# Shaping a minibinder against a transposase helix-turn-helix domain

The target comes from a bacterial protein containing a transposase helix-turn-helix domain.

Target sequence: MTYQKVKDLTNQEFKRLCGVRIETFTQMVKLVEENEKQKTKTGRPSKLSLENQVLMTLEYLREYRTYFHIGQHWGLNESTVYRIIRVYRKYFN

Starting binder, 74 residues: MEQLRRALRQAKRMAADPSLSGRVKRRHKRHIRRGERKIREVDPNDPDAVLKVMWYLLLLINQIADDIEEARNQ

Computed backbone of the complex, before any changes:
């Protein structure tokens, strides 16, 4: 499930799939985007947009699926999924 | 730091919604107190730490909004 497929859903549909309201998700992504601008540029390329990275992390946290399972869903290697989610997981207690 | 305090104030206003039961209000009050502590303890010069607190507050506001919506649909 990618952001392109879910961006046009109603708020109720989005919440059922992603576990948060659209406005909450939008604010979370905006904060990550602003935080990235404050950092010195690094040589770390990302294959997914910030929206998709946050969506993947919410999927992980909502259902506690394995990184392998998420990788099959998103078409990514398990190690790539782990690396992405590890970045955002640190923003939780 | 101002945006963290603003989010906390929003959570406090929403948690006082008259549609919420006393039990739900007490649960949100606990999470709000935790948020107050997180704001007090955060290093304002560490942007990753500040983001972490802001995400906590956004998710708290989201949960309160869901609880209000559910209470009103009862």
């Amino acid at each position: 499930m990618t952001y392109q497929k879910v961006k046009d859903l109603t708020n109720q549909e989005f919440k059922r799939l992603c576990g948060v309201r659209i406005e909450t998700f939008t604010q979370m992504v905006k904060l990550v985007e602003e935080n990235e601008k404050q950092k010195t540029k690094t040589g770390r390329p990302s294959k997914l947009s910030l929206e998709n990275q946050v969506l993947m992390t919410l999927e992980y946290l909502r259902e506690y699926r394995t990184y392998f399972h998420i990788g099959q869903h998103w078409g990514l290697n398990e190690s790539t999924v782990y690396r992405i989610i590890r970045v955002y997981r640190k923003y939780f207690n | 730091m101002e945006q963290l305090r603003r989010a906390l104030r929003q959570a406090k206003r929403m948690a006082a919604d008259p549609s919420l039961s006393g039990r739900v209000k007490r649960r949100h009050k606990r999470h709000i107190r935790r948020g107050e502590r997180k704001i007090r303890e955060v290093d304002p010069n560490d942007p990753d730490a500040v983001l972490k607190v802001m995400w906590y507050l956004l998710l708290l506001i989201n949960q309160i909004a869901d609880d209000i919506e559910e209470a009103r649909n009862q």

The target's site is mostly helical, with a hydrophobic middle formed by Met28, Leu31, Val32, Tyr91 and Phe92. Lys15, Arg21 and Thr24 lie at one end, and Asn35, Lys39 and Lys90 at the other.

The binder lays its third helix along this surface, with Leu51, Met54, Trp55, Leu58 and Leu59 covering the middle. Its Asp48 faces the Lys39 end, while its Asn62, Asp66 and Glu69 face the Arg21 end.

All structures and outcomes here are computed by a model, not measured. Each variant is built from, and compared with, the reference: the best design so far.

## 1. Position 51

With p.Leu51Tyr, the modelled interface deteriorates sharply. Binder Leu51 rests against target Leu31, Val32, Asn35 and Tyr91. Tyrosine loses Val32, and hydrogen bonds disappear from binder Asp48 to target Tyr91 and from binder Trp55 to the backbone of target Met28. The larger ring probably disturbs the seating of the helix.

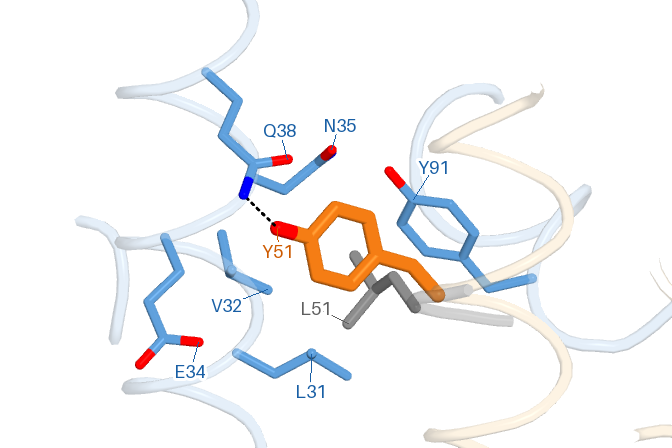
Binder p.Leu51Tyr, with the old side chain gray, the new one orange, and target residues including Leu31, Val32, Asn35 and Tyr91 blue. Each close-up shows one of several predicted models, with close polar atoms joined by dashes; the description keeps to bonds found in a majority of the models.

## 2. Position 62

The mutation p.Asn62Leu makes the modelled interface deteriorate severely. Binder Asn62 fits against target Val20, Arg21 and Thr24, hydrogen bonding to Thr24 and the Arg21 backbone. The variant cannot be placed reliably on the target. Leucine is similar in size but has a nonpolar side chain, which suggests that these hydrogen bonds matter.

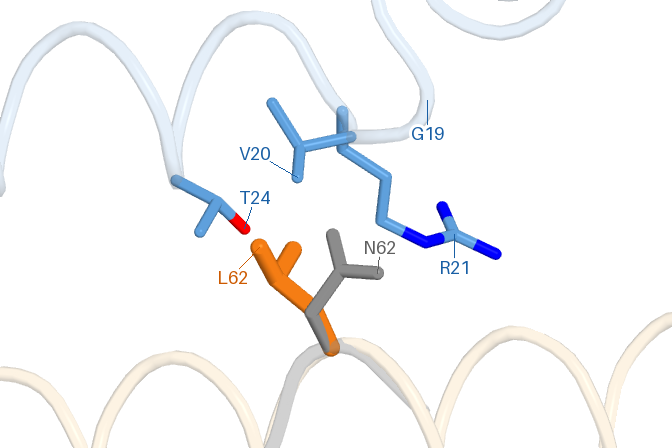
Binder p.Asn62Leu, overlaid on the reference pose beside target Val20, Arg21 and Thr24.

## 3. Positions 38 and 62

Combining p.Lys38Leu and p.Asn62Asp improves the modelled interface. In the binder's second helix, Leu38 gives up lysine's hydrogen bond to target Asn93. Binder Asp62 keeps asparagine's contacts and gains a salt bridge to target Lys15, which binder Glu69 loses. Binder Tyr56 also meets target Asn93.

A carboxylate plausibly suits this basic end of the site, but neither mutation is tested alone here. Both enter the reference.

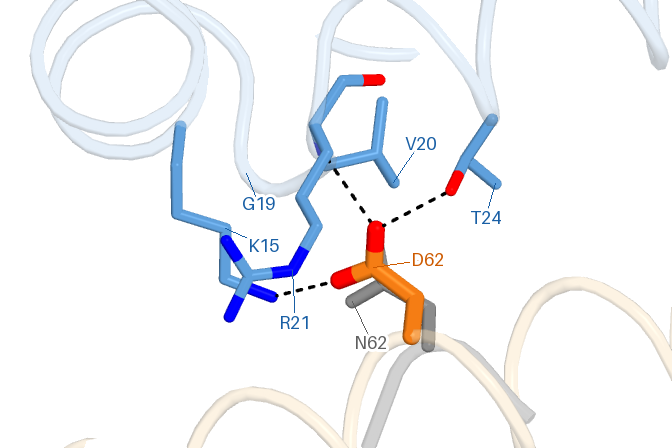
Binder p.Asn62Asp with target Lys15, Val20, Arg21 and Thr24.

## 4. Positions 63 and 66

After p.Gln63Arg and p.Asp66Asn, the modelled interface deteriorates. Binder position 63 has no lasting target contact in either form. Binder Asp66 forms salt bridges with target Lys15 and Arg21, whereas Asn66 touches and hydrogen bonds to Lys15 only. Binder Asp62 also loses its bridge to Lys15, and the binder's Ala65 backbone its hydrogen bond to Arg21. Weaker charge pairing may be responsible, with either mutation contributing.

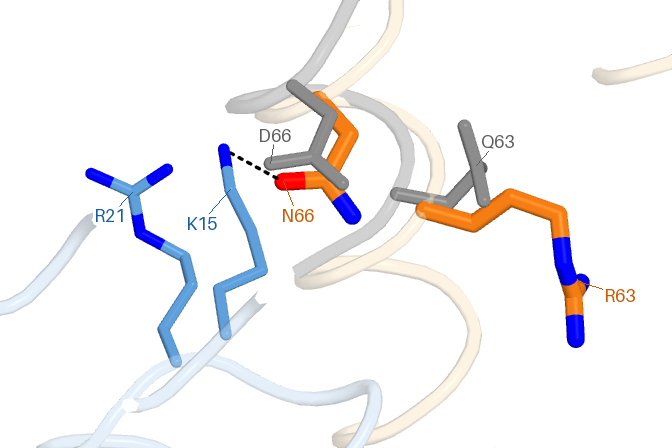
Binder p.Gln63Arg and p.Asp66Asn with target Lys15 and Arg21.

## 5. Positions 62 and 66

Pairing p.Asp62Pro with p.Asp66Thr causes a large deterioration of the modelled interface. No dependable bound arrangement emerges. The mutations remove carboxylates facing target Lys15 and Arg21, and proline may also distort the binding helix because it lacks a backbone amide hydrogen.

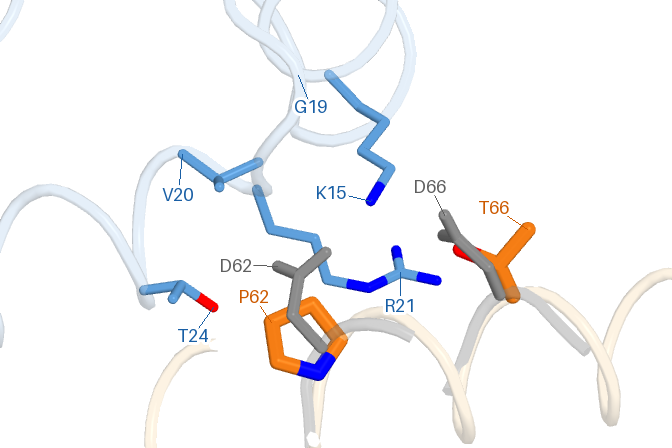
Binder p.Asp62Pro and p.Asp66Thr, superimposed on the reference pose near target Lys15, Arg21 and Thr24.

## 6. Positions 38, 47 and 59

This variant carries p.Leu38Phe, p.Pro47Leu and p.Leu59Phe, and the modelled interface deteriorates greatly. Each new side chain finds a target partner: Phe38 meets Tyr91, Leu47 meets Gln38, and Phe59 adds Val20 to the existing Met28 and Phe92 contacts.

However, binder Asp48 loses its salt bridge to target Lys90 and its hold on Tyr91. The added bulk may shift the binder, buying new packing at the expense of more valuable interactions.

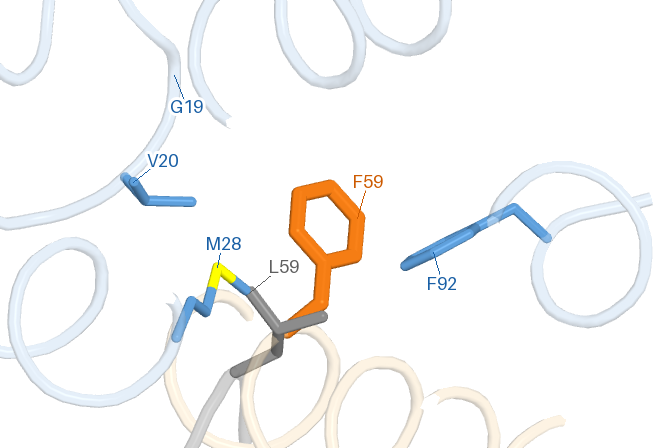
Binder p.Leu59Phe with target Val20, Met28 and Phe92.

## 7. Positions 48, 54 and 66

With p.Asp48Gln, p.Met54Ile and p.Asp66Trp, the modelled interface deteriorates steeply. In the reference, binder Asp48 pairs with target Lys39 and Lys90, Met54 touches target Leu31, and Asp66 pairs with target Lys15 and Arg21. The variant's placement is uncertain, but removing negative charge at both ends is a plausible cause.

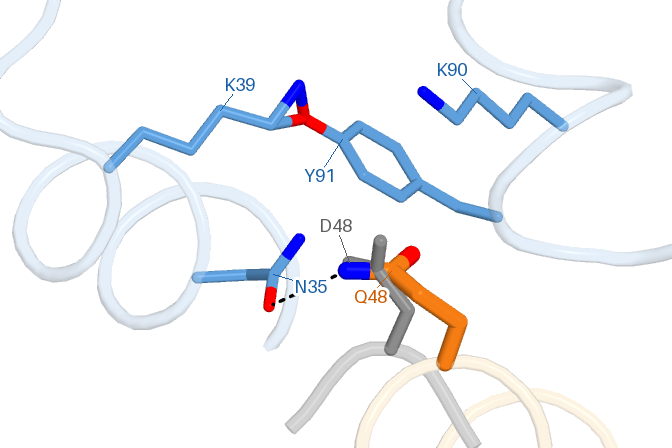
Binder p.Asp48Gln with target Asn35, Lys39, Lys90 and Tyr91.

## 8. Positions 3, 62 and 66

Together, p.Gln3Glu, p.Asp62Asn and p.Asp66Asn make the modelled interface deteriorate markedly. In the binder's first helix, Gln3 only grazes target Leu31, and Glu3 has no steady partner. Binder Asn62 hydrogen bonds to target Thr24 and the Gly19 and Arg21 backbones, and Asn66 to target Lys15. The aspartates' salt bridges are gone, and binder Glu69 regaining its bridge to Lys15 may not compensate.

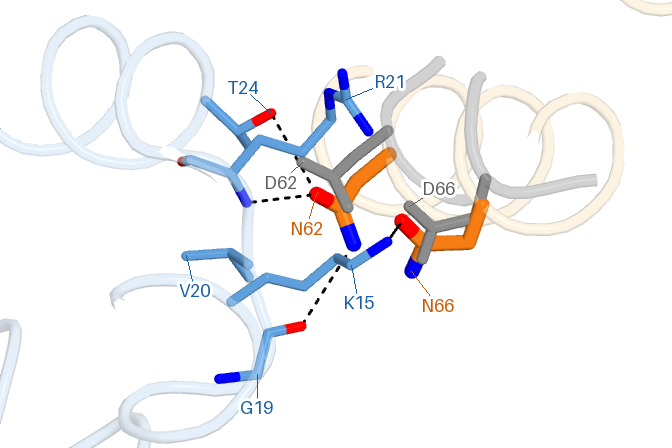
Binder p.Asp62Asn and p.Asp66Asn with target Lys15, Gly19, Arg21 and Thr24.

## 9. Positions 47, 58 and 66

Introducing p.Pro47Thr, p.Leu58Phe and p.Asp66Ile brings a severe deterioration of the modelled interface. The predicted complex is too uncertain to read. In the reference, binder Pro47 brushes target Asn35, and Leu58 lies against target Gln27 and Met28. Phenylalanine might crowd that space, while binder Ile66 cannot replace aspartate's salt bridges.

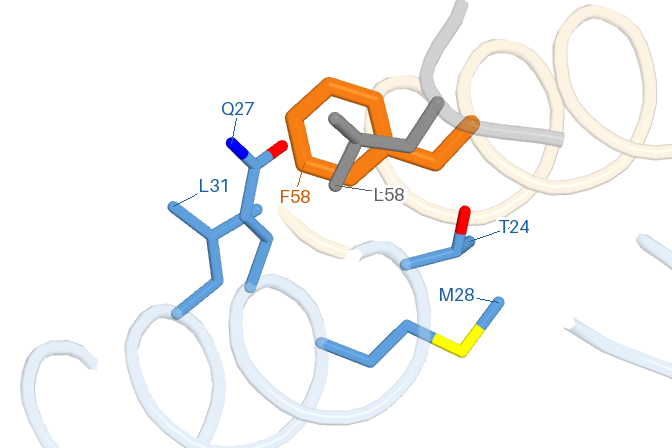
Binder p.Leu58Phe with target Thr24, Gln27, Met28 and Leu31.

## 10. Positions 3, 38 and 62

Under p.Gln3Leu, p.Leu38Asn and p.Asp62Trp, the modelled interface deteriorates drastically. The binder finds no convincing placement. Its Gln3 and Leu38 hardly reach the target, so the likeliest cause is the bulky tryptophan where Asp62 bonds to target Arg21 and Thr24.

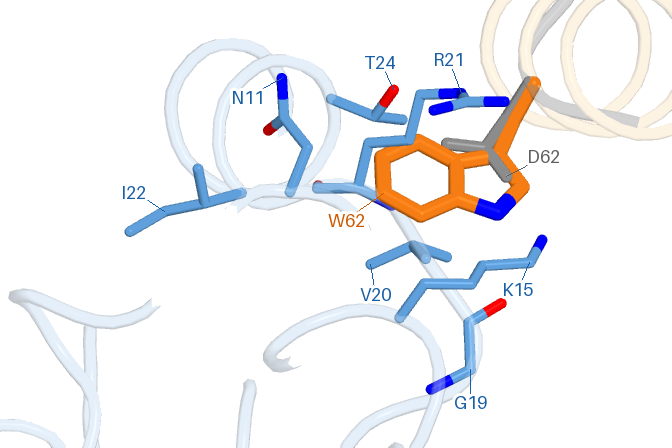
Binder p.Asp62Trp, laid onto the reference pose by target Lys15, Val20, Arg21 and Thr24.

## 11. Positions 3, 55 and 66

With p.Gln3Leu, p.Trp55Phe and p.Asp66Asn, the modelled interface improves. Binder Leu3 makes no persistent target contact. Binder Phe55 keeps tryptophan's packing against target Met28, Val32, Tyr91 and Phe92, without the hydrogen bond to the Met28 backbone. Binder Asn66 exchanges salt bridges for hydrogen bonds to target Lys15 and, unlike in variants 4 and 8, Arg21. Elsewhere, binder Lys52 and Tyr56 leave target Asn93, and Leu58 leaves target Met28.

The smaller ring may fit the hydrophobic middle more easily, but the credit cannot be divided. All three mutations are carried forward.

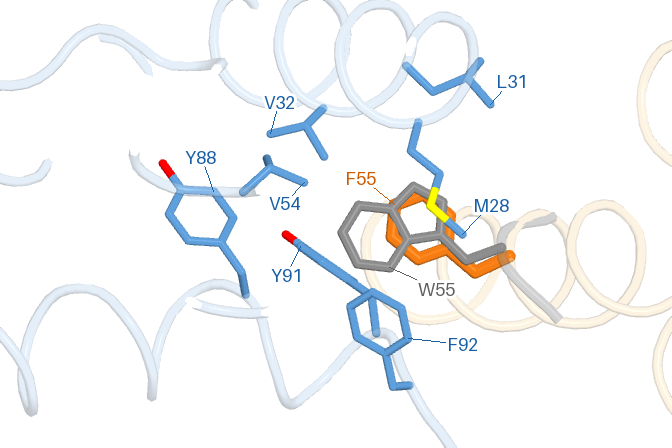
Binder p.Trp55Phe with target Met28, Val32, Tyr91 and Phe92.

## 12. Position 22

The mutation p.Gly22Pro leaves the modelled interface essentially unchanged. Neither residue at this position in the binder's second helix steadily engages the target. The reference keeps glycine.

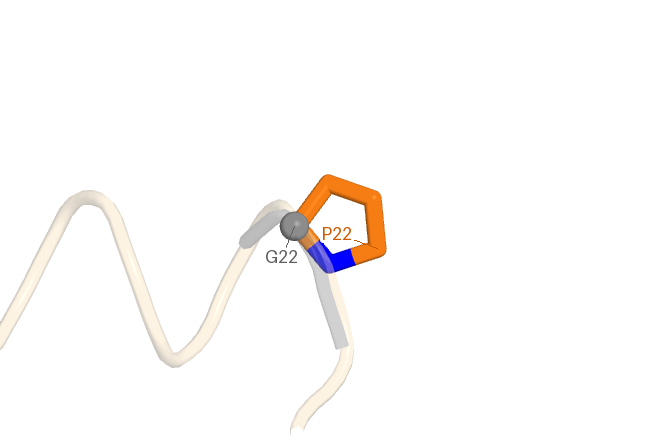
Binder p.Gly22Pro, with no target residue near enough to draw.

## 13. Position 4

After p.Leu4Pro, the modelled interface improves. Neither side chain, near the start of the binder's first helix, has a stable target contact, although binder Leu58 regains target Met28. The effect is presumably indirect, and the contacts do not establish its cause. Pro4 joins the reference.

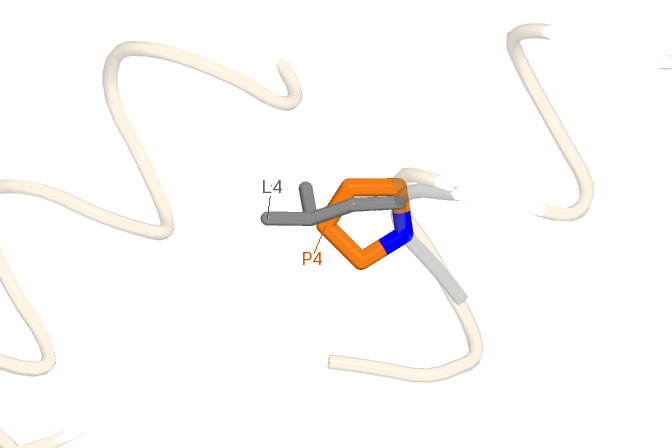
Binder p.Leu4Pro, with no target residue within drawing range.

## 14. Positions 54, 62 and 65

Combining p.Met54Phe, p.Asp62Gln and p.Ala65Glu makes the modelled interface deteriorate sharply. No trustworthy complex results. Each mutation enlarges a binder side chain already touching the target: Met54 at Leu31, Asp62 at Val20, Arg21 and Thr24, and Ala65 at Arg21. Crowding is a reasonable guess.

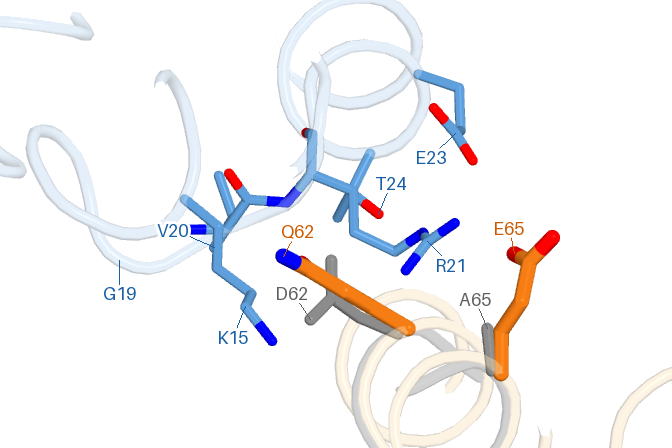
Binder p.Asp62Gln and p.Ala65Glu, overlaid on the reference pose near target Val20, Arg21 and Thr24.

## 15. Position 62

Reverting with p.Asp62Asn leaves the modelled interface about the same. Both residues touch target Val20, Arg21 and Thr24 and hydrogen bond to Thr24 and the Arg21 backbone. In this reference, binder Asp62 no longer bridges to target Lys15, so shape and hydrogen bonding appear to matter more than charge. Asp62 stays.

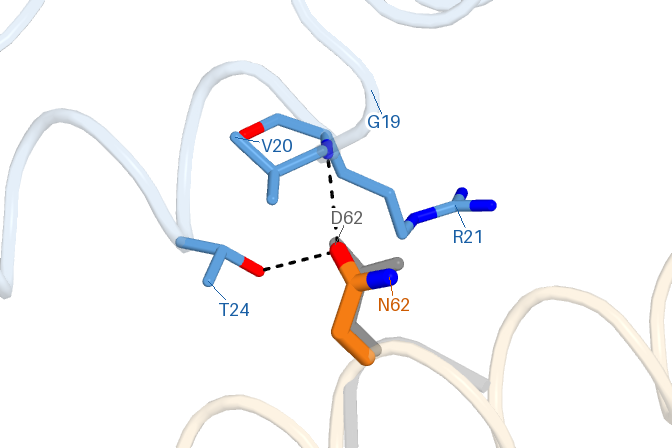
Binder p.Asp62Asn with target Gly19, Val20, Arg21 and Thr24.

## 16. Positions 34, 58 and 62

With p.Arg34Leu, p.Leu58Met and p.Asp62Thr, the modelled interface deteriorates greatly. The variant cannot be positioned with confidence. In the reference, binder Arg34 only skims target Asn93 from the second helix, while Leu58 contacts target Gln27 and Met28. Branched threonine may miss the hydrogen bonds of binder Asp62, though the other mutations could contribute.

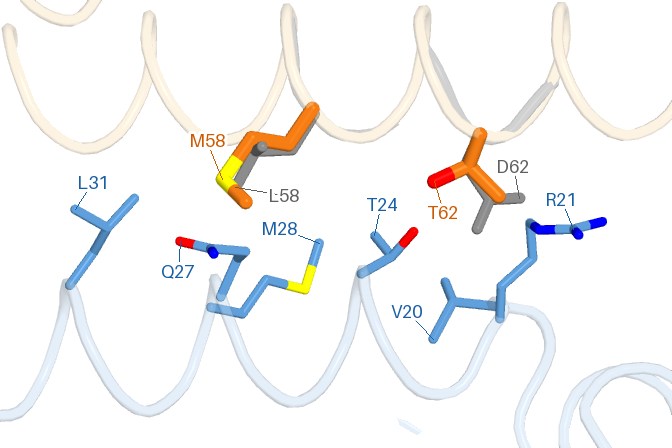
Binder p.Asp62Thr and p.Leu58Met, superimposed on the reference pose beside target Arg21, Thr24, Gln27 and Met28.

## What the target wants

Variant 13 is the best design, carrying p.Gln3Leu, p.Leu4Pro, p.Lys38Leu, p.Trp55Phe, p.Asn62Asp and p.Asp66Asn. Its interface is confidently modelled and greatly improved over the start.

Final sequence: MELPRRALRQAKRMAADPSLSGRVKRRHKRHIRRGERLIREVDPNDPDAVLKVMFYLLLLIDQIANDIEEARNQ

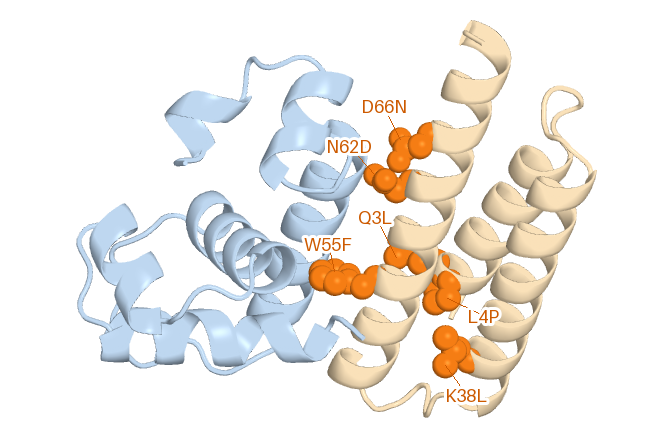
The final complex, with the target pale blue, the binder pale orange, and side chains that differ from the start as orange spheres.

The predictions favor a helix with a hydrophobic middle and polar ends. Binder Leu51, Met54, Phe55, Leu58 and Leu59 cover the target patch around Met28, Leu31 and Tyr91. At one end, binder Asp48 supplies a carboxylate for target Lys39 and Lys90. At the other, binder position 62 favors aspartate or asparagine for target Thr24 and the Arg21 backbone. Nearby, a small Ala65, a polar Asn66 or Asp66 depending on context, and Glu69 on the binder meet the target's basic patch at Lys15 and Arg21.

The predictions disfavor tyrosine at binder position 51 and leucine at 62. Less certainly, because they appear only in combinations, they also disfavor proline, tryptophan, glutamine or threonine at 62, phenylalanine at 54, 58 or 59, hydrophobic residues at 66, and loss of Asp48.